Side-chain changes in a nanobody designed against a CENP-V/GFA domain

The target is a CENP-V/GFA domain-containing protein from Pseudomonadota, or possibly one domain of it. Its site combines strands bearing aromatic, aliphatic and charged side chains with loops rich in acidic and basic residues.

Target sequence: MAPDTLSGSCDCGSAGWHLSGDPGAVTACNCTLCRRYGALWAYDVEHGRITLHGPTQTYVRAGKQDPALEIHFCPACACVICWRGLRLEADGSRRMAVNIRLADPDAVAHLAIDHFDGLDSFDDLPPDGRCVRDLWF

The binder is a 119-residue nanobody (VHH), starting from this sequence: EVQLVESGGGLVQPGRSLTLSCAASGFLLNNYSMGWYRQAPGKQRELVAAIFVSYTYYADSVKGRFTISRDNAKNSIYLQMNSLRPEDTALYYCARGSSHPEKSEVDYWGQGTQVTVSS

Predicted complex (target, then binder):
């Protein structure tokens, strides 16, 4: 058995992700897109700690000039799986994040929440000491 | 309160090595972009190296000589500086960027630690 592997699966089970190691913290963004999904993001780069599986379709925000990322969702049950950056970093890597909401609640309850204000200031908010169990269960 | 405290600077001869440390408090650095900047007298502050999760970046002037790393258990980042040159002489700052991948600005700076490379 591979210890320290976190997994997330969509409601119908056809798509999901694996993340090796403990991310320690996840990001809650309050922008108009992220609040509608209710998503919690664990960040990485493509081909880092995250492996995706199963079929997905993509959504790029309508009306946004120069969109930076695309959302991947399960076409069967509509669960949001991850996002991927649309541009490469200077070292050739691509940023991505998986939706921690797809994981077993007990496996992620301890993760700290980094709050990002994507709605107004576009800044990280001060830490408030809350974790996933405090807000999402 | 967010704090970044650098240490490890000093006077060294050209060709030698030095390790800078930055201890962070008031946040967990796991998902933040962290970096080392430097400012030589009369020059603008420049980014030297950055780390975000598994992604690292190095300025061309230090690539191959400097290595950024982090230790989440100690909530710290490091800069290993090898093959030091007089041109590396500067005040070195630890910096925290945003947790959000689309924001590149620094939101907290340390006080800095002086590195002087001289015969």
């Amino acid at each position: 058995m591979a210890p320290d592997t976190l997994s997330g699966s969509c409601d119908c089970g056809s798509a999901g992700w694996h993340l090796s190691g403990d991310p320690g913290a996840v990001t809650a963004c309050n922008c108009t897109l992220c609040r509608r999904y209710g998503a919690l993001w664990a960040y990485d780069v493509e081909h880092g700690r995250i492996t995706l599986h199963g079929p997905t379709q993509t959504y790029v925000r309508a009306g946004k000039q120069d969109p930076a990322l695309e959302i991947h969702f399960c076409p069967a049950c509509a669960c949001v799986i991850c996002w991927r950056g649309l541009r490469l970093e200077a070292d050739g890597s691509r940023r991505m994040a998986v939706n921690i909401r797809l994981a077993d609640p007990d496996a992620v309850a301890h993760l700290a929440i980094d709050h990002f204000d994507g709605l107004d200031s576009f800044d990280d908010l001060p830490p408030d000491g809350r974790c996933v169990r405090d807000l999402w269960f | 309160e967010v704090q970044l405290v650098e240490s490890g600077g000093g006077l060294v001869q050209p060709g030698r090595s030095l390790t800078l440390s930055c201890a962070a408090s008031g946040f967990l650095l796991n998902n933040y972009s962290m970096g080392w900047y430097r400012q030589a007298p009369g020059k603008q502050r420049e980014l030297v190296a950055a780390i975000f999760v598994s992604y690292t970046y190095y300025a061309d002037s230090v690539k191959g000589r400097f290595t950024i790393s982090r230790d989440n258990a100690k909530n710290s980042i490091y800069l290993q500086m090898n093959s030091l040159r007089p041109e590396d002489t500067a005040l070195y700052y630890c910096a925290r960027g945003s947790s959000h991948p689309e924001k590149s600005e620094v939101d907290y700076w340390g006080q800095g630690t002086q590195v002087t490379v001289s015969s």

Every structure and binding outcome described here is a computational prediction, not a measurement. Numbering is sequential along each chain and follows no antibody scheme. Each mutant is made from, and compared with, the parent sequence, meaning the best design so far. Changes are carried forward only where stated.

Mutant 1 has tryptophan in place of His100, a CDR3 residue that rests against target Phe116 and Phe122. With this change, the predicted affinity for the target falls. No reliable binding pose emerges, but the larger indole ring may fit poorly beside the two phenylalanines.

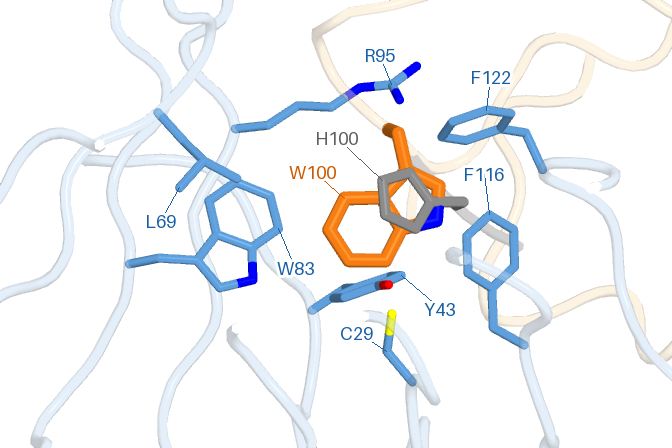
Tryptophan (orange) in place of His100 (gray), with target residues in blue, including Tyr43, Phe116 and Phe122. These views use one predicted model apiece and draw its polar contacts as dashes; the text follows the consensus of the predictions, so the two can differ.

Mutant 2 has asparagine in place of Val53, which lies in CDR2 against target Tyr43 and Asp44. The model indicates that this weakens the interface. The binder cannot be placed with confidence. A polar amide is plausibly a poor substitute for valine's methyl groups next to an aromatic ring.

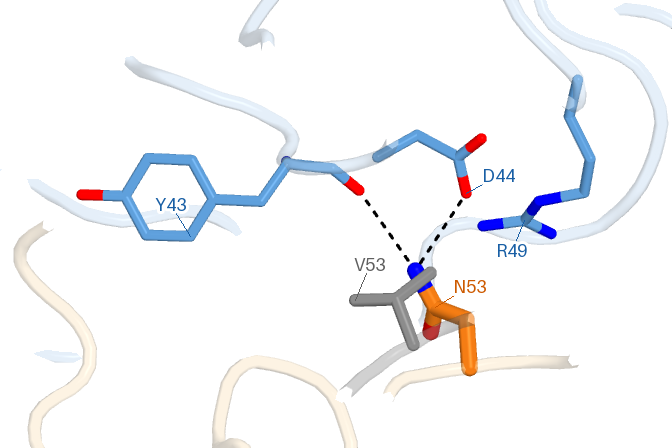
Asparagine in place of Val53, with target Tyr43, Asp44 and Arg49.

Mutant 3 has aspartate in place of Glu102 and serine in place of Asp107, both in CDR3. Glu102 contacts target Ala68, and Asp107 sits near the like-charged target Asp124. Relative to the parent sequence, the pair seems to leave predicted complex formation about the same. Asp102 forms a salt bridge with target Arg87 and Ser107 removes the like-charge pairing, but binder His100 loses contact with target Phe122, so gains and losses may cancel.

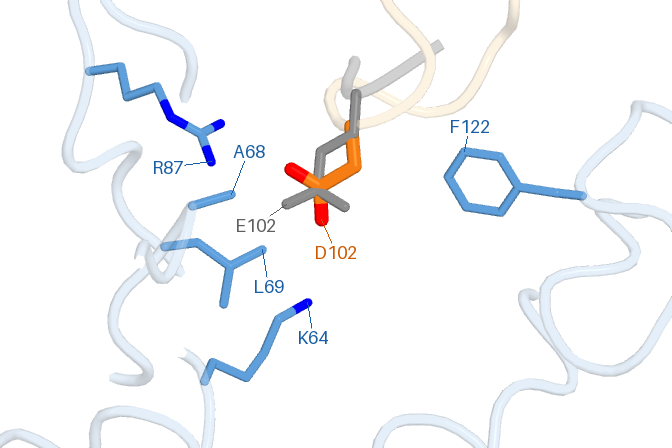
Aspartate in place of Glu102, with target Lys64, Ala68 and Arg87.

Mutant 4 has aspartate in place of Phe52 and, again, serine in place of Asp107, the neighbor of target Asp124. Phe52, in CDR2, lies against target Tyr43 and Arg95. Incorporating both changes is expected to reduce affinity. The pose is uncertain. Since Ser107 is tolerated in mutant 3, loss of the aromatic ring is the likelier cause, although neither change is tested alone.

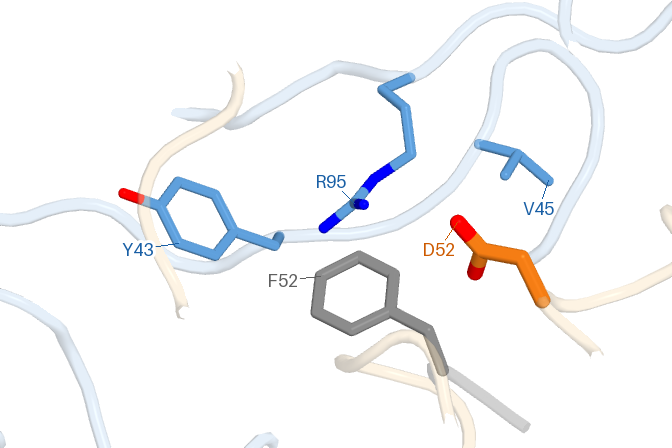
Aspartate in place of Phe52, with target Tyr43, Val45 and Arg95.

Mutant 5 has lysine in place of Leu28, a CDR1 residue that only grazes target Ala112. Predicted affinity improves over the parent sequence, and the change is carried forward. Lys28 makes no steady target contact, so its own interactions do not explain the gain. The pose shifts: binder Asn31 hydrogen-bonds to target Asp114, framework Leu47 meets target Ala90 and Asp91, and binder Ser98 and Ser99 give up their hydrogen bonds to target Asp124.

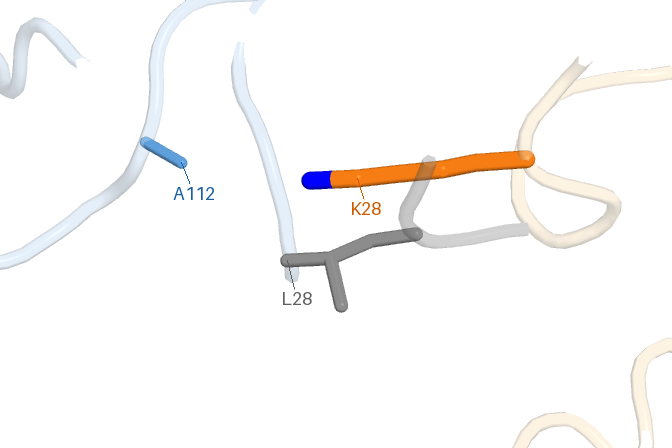
Lysine in place of Leu28, with target Ala112.

Mutant 6 has leucine in place of Val53 and glycine in place of CDR3 Ser99. The old residues now contact target Asp44 and Tyr43, respectively. Together the changes yield a binder predicted to be looser. Leu53 still meets Asp44, whereas Gly99 leaves Tyr43 and only brushes target Arg95 and Phe116. Lost packing and a more flexible loop may outweigh a new salt bridge from binder Lys28 to target Asp114.

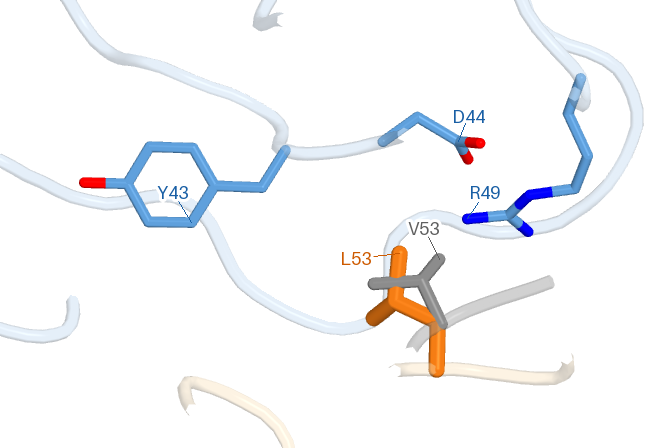
Leucine in place of Val53, with target Tyr43, Asp44 and Arg49.

Mutant 7 has alanine in place of Ser33 and proline in place of Ser99. Ser33, in CDR1, scarcely reaches target Asp91 and Arg95, while Ser99 contacts target Tyr43. With these changes, computed affinity rises, and both are kept. Ala33 remains peripheral. Pro99 retains the Tyr43 contact and adds a backbone hydrogen bond to Arg95, and binder Ser104 gains a hydrogen bond to target Glu89. Proline may hold CDR3 in a suitable shape, though its effect cannot be separated from that of Ala33.

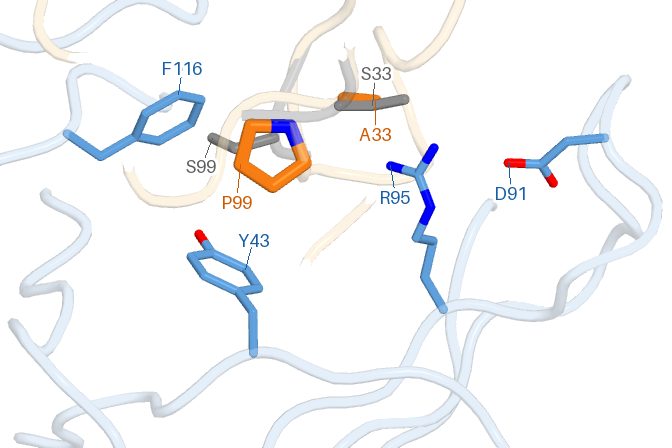
Proline in place of Ser99 and alanine in place of Ser33, with target Tyr43, Asp91 and Arg95.

Mutant 8 has leucine in place of CDR2 Tyr57, which rests on target Asp91, and lysine in place of CDR3 Ser104, which hydrogen-bonds to target Glu89. The model indicates a much weaker interface. No dependable pose is found. Both changes may disturb the hold on the same acidic loop, despite lysine's complementary charge.

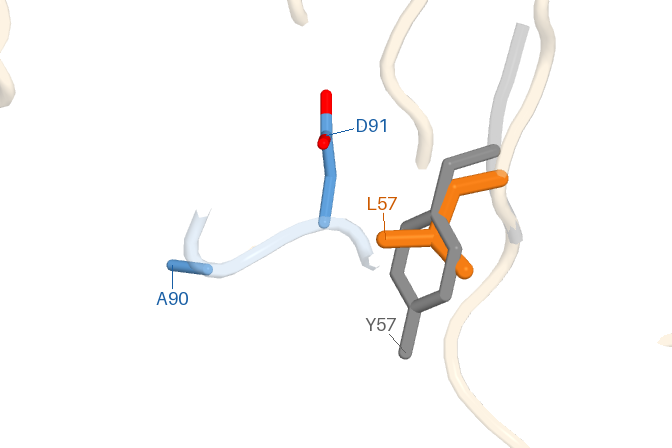
Leucine in place of Tyr57, with target Ala90 and Asp91.

Mutant 9 has tryptophan in place of CDR1 Asn31 and lysine in place of CDR2 Tyr55. Asn31 contacts target Tyr43, while Tyr55 lies against target Val45, Asp91 and Ser93 and hydrogen-bonds to the Asp91 backbone. Relative to the parent sequence, the pair is predicted to strongly disfavor complex formation. The new contacts are unresolved, but added bulk at 31 or loss of the ring at 55 could be responsible.

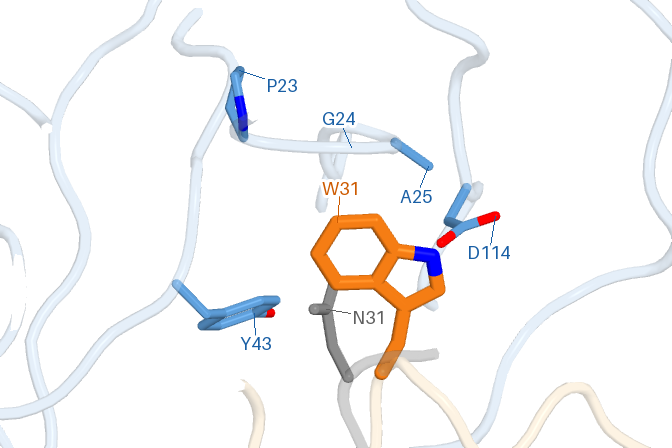
Tryptophan in place of Asn31, overlaid on the parent pose, with target Pro23, Tyr43 and Asp114.

Mutant 10 has alanine in place of Val53, which contacts target Tyr43 and Asp44. Incorporating it is expected to reduce affinity sharply. The binder shifts, bringing Ala53 and Phe52 against target Arg49, while binder Asn31 leaves target Tyr43 and Phe52 leaves target Arg95. In this parent sequence, valine's bulk appears to help position CDR2.

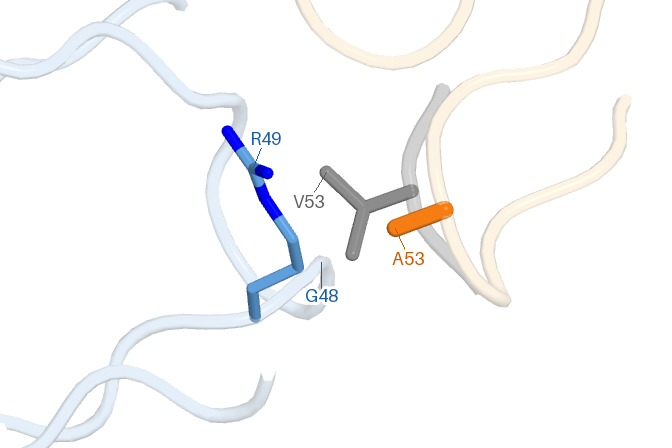
Alanine in place of Val53, with the parent binder overlaid on the new pose, beside target Gly48 and Arg49.

Mutant 11 has phenylalanine in place of Ser98 and tryptophan in place of Pro101, both in CDR3. The Ser98 backbone hydrogen-bonds to target Arg95, and Pro101 nestles against target Ala68, Leu69, Trp83 and Gly85. Predicted affinity is greatly diminished versus the parent sequence. The model settles on no clear pose, perhaps because two large rings cannot fit where compact residues sit.

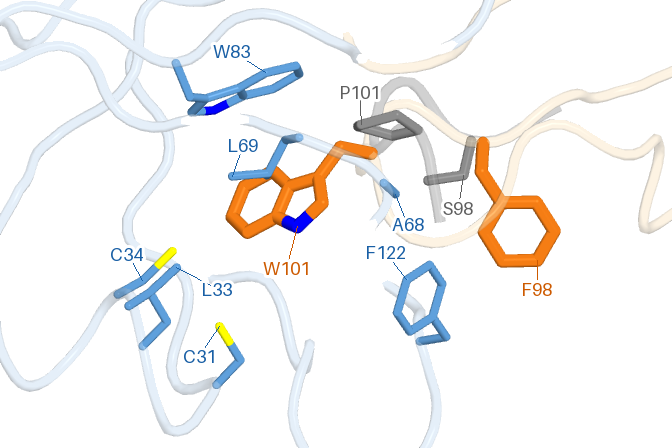
Tryptophan in place of Pro101 and phenylalanine in place of Ser98, with target Leu69, Trp83 and Phe122.

Mutant 12 has leucine in place of Tyr55, the residue touching target Val45, Asp91 and Ser93. This single change yields a far looser binder in the model. No trustworthy pose results. Leucine has neither a flat ring nor a side-chain group able to hydrogen-bond to the Asp91 backbone, which suggests that hydrophobicity alone is insufficient here.

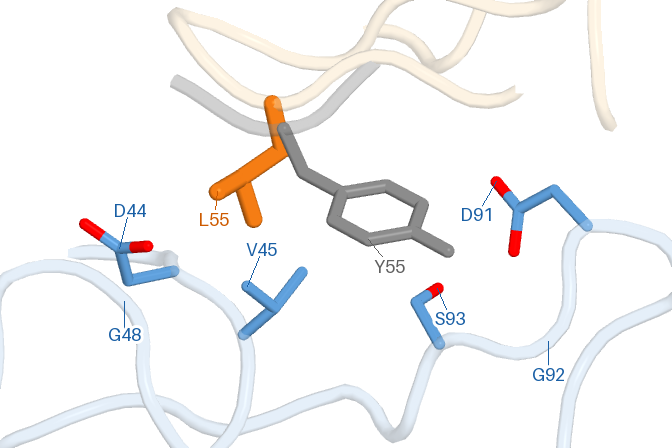
Leucine in place of Tyr55, overlaid on the parent pose, with target Val45, Asp91 and Ser93.

Mutant 13 has arginine in place of Ser54, a CDR2 residue lying against target Arg49. With this change, predicted affinity falls steeply. The binding geometry is uncertain, but a long cationic side chain would probably crowd and repel Arg49.

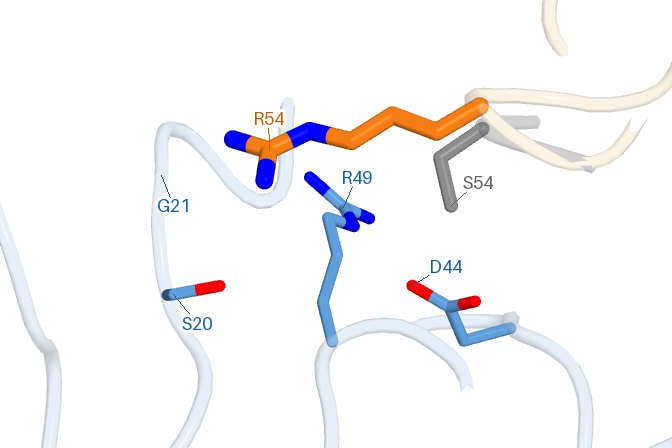
Arginine in place of Ser54, overlaid on the parent pose, with target Asp44 and Arg49.

Mutant 14 has tyrosine in place of Arg96 and proline in place of Ser104, both in CDR3. Arg96 forms a salt bridge with target Asp123, and Ser104 a hydrogen bond with target Glu89. According to the model, the pair greatly weakens the interface. Tyr96 only skims Asp123 and Pro104 hardly reaches target Arg87, while binder Glu105 comes near the like-charged Glu89. The loss of both polar links probably contributes.

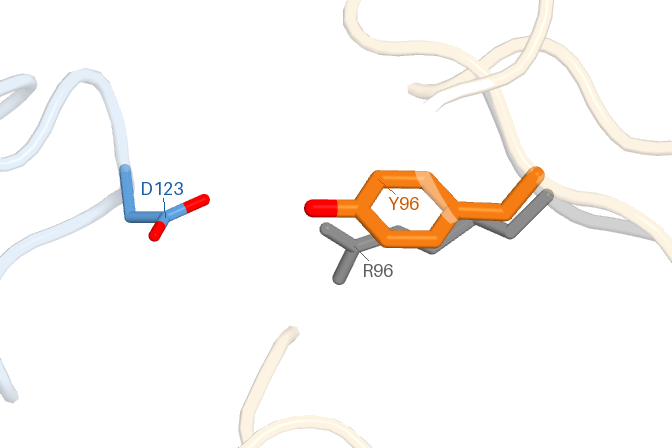
Tyrosine in place of Arg96, with target Asp123.

Mutant 15 has alanine in place of Val53 and histidine in place of Tyr55. Val53 contacts target Tyr43 and Asp44, and Tyr55 contacts target Val45, Asp91 and Ser93. Relative to the parent sequence, the pair is predicted to favor complex formation, and both changes are kept. His55 preserves tyrosine's contacts, including the hydrogen bond to the Asp91 backbone. Ala53 stays on Asp44, to which binder Ser54 adds a backbone hydrogen bond. Because Ala53 alone fares badly in mutant 10, His55 makes the difference, perhaps because its smaller ring lets CDR2 settle closer. His55 is not tested without Ala53.

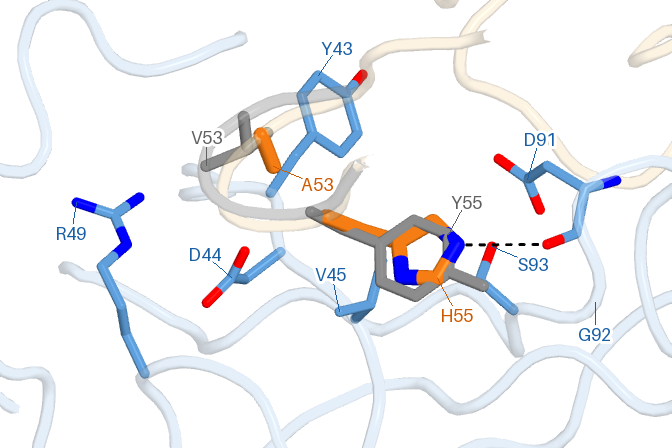
Histidine in place of Tyr55 and alanine in place of Val53, with target Asp44, Val45, Asp91 and Ser93.

Mutant 16 has arginine in place of Phe52, now against target Val45 and Arg95, and threonine in place of Ser104, the partner of target Glu89. Incorporating both is expected to reduce affinity substantially. Arg52 forms salt bridges with target Glu89 and Asp91 but lies near the positive Arg95, and Thr104 trades the hydrogen bond for contact with target Arg87. Binder Pro99 and Pro101 lose target Tyr43 and Trp83, respectively. Repulsion and poorer CDR3 packing may outweigh the new ion pairs.

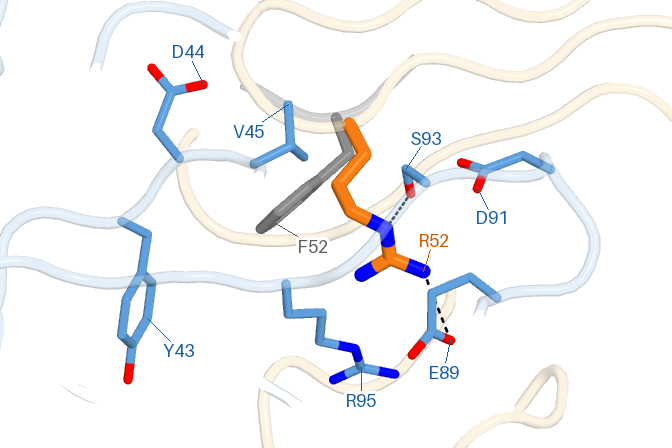
Arginine in place of Phe52, with target Val45, Glu89, Asp91 and Arg95.

Mutant 17 has serine in place of Glu102, which now forms a salt bridge with target Lys64 and contacts target Ala68. Computed affinity is far below that of the parent sequence. Ser102 makes only glancing contact with Ala68 and target Arg87, and binder Ser104 loses its bond to target Glu89. Glutamate's charge and reach likely anchor this part of CDR3.

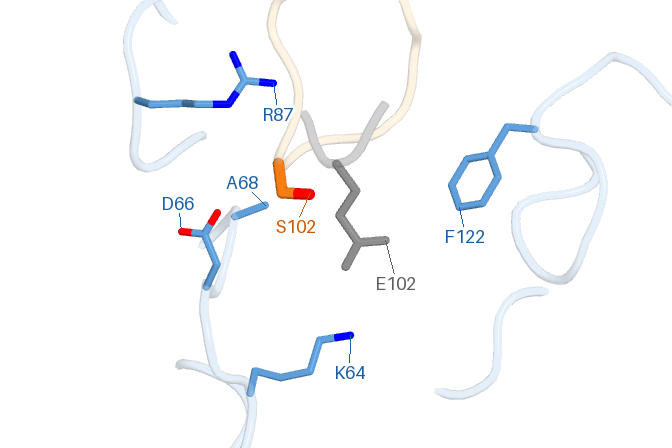
Serine in place of Glu102, with target Lys64, Ala68 and Arg87.

Mutant 18 has histidine in place of Tyr57, which contacts target Asp91, and leucine in place of Pro101, which contacts target Ala68, Leu69, Trp83 and Gly85. The changes yield a binder predicted to be much looser. His57 keeps Asp91, and Leu101 exchanges Gly85 for target Arg95. However, binder Leu47 leaves target Ala90 and Asp91, and binder His55 loses its hydrogen bond, suggesting a poorer fit along that loop that cannot be assigned to either change.

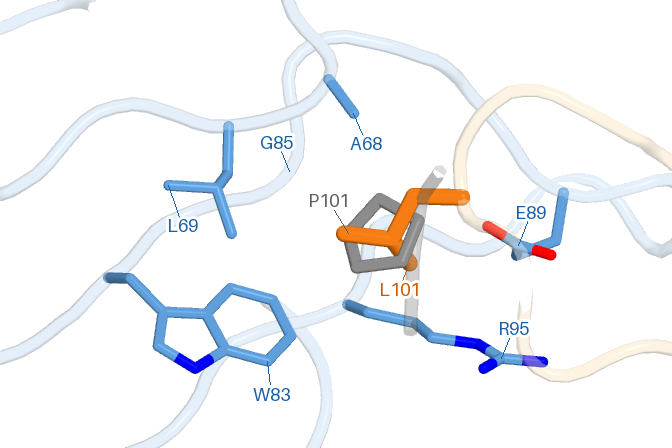
Leucine in place of Pro101, with target Leu69, Trp83, Gly85 and Arg95.

The best design is mutant 15, which is predicted to bind far better than the starting nanobody. It differs from the start by Lys28, Ala33, Ala53, His55 and Pro99.

Final sequence: EVQLVESGGGLVQPGRSLTLSCAASGFKLNNYAMGWYRQAPGKQRELVAAIFASHTYYADSVKGRFTISRDNAKNSIYLQMNSLRPEDTALYYCARGSPHPEKSEVDYWGQGTQVTVSS

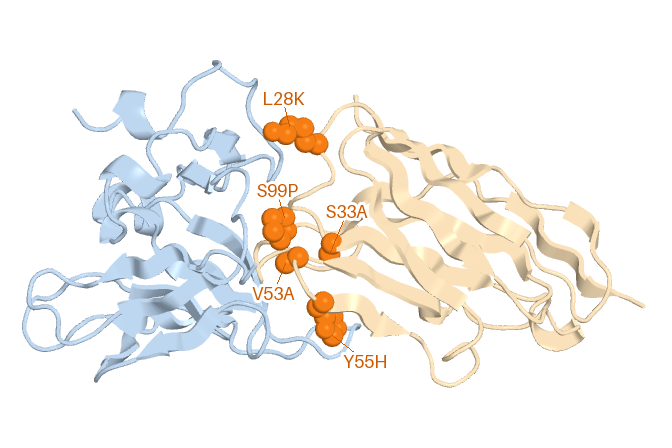
The final complex, with the target pale blue, the binder pale orange and the changed side chains as orange spheres.

The predictions favor compact, rigid CDR3 residues on the target's nonpolar surface, with Pro99 on target Tyr43 and Pro101 against target Leu69 and Trp83. Between them, His100 meets target Phe116. Around this core they favor matched polar groups: an acid at 102 for target Lys64, arginine at 96 for target Asp123, and serine at 104 for target Glu89.

In CDR2, they favor phenylalanine at 52 against target Val45 and Arg95, a small polar residue at 54 beside target Asp44 and Arg49, and a hydrogen-bonding ring at 55 for the backbone of target Asp91. Alanine at 53 is favored only alongside His55. Binder Tyr57 and Leu47 also rest on Asp91, while in CDR1, Lys28 and Asn31 engage target Asp114 and Tyr32 engages target Asp124.

The predictions disfavor tryptophan at 100, serine at 102, asparagine at 53, arginine at 54 and leucine at 55. Paired changes also argue, less directly, against charge at 52 and bulk at 98 or 101. A new salt bridge brings no predicted gain in these mutants when existing packing is lost along with it.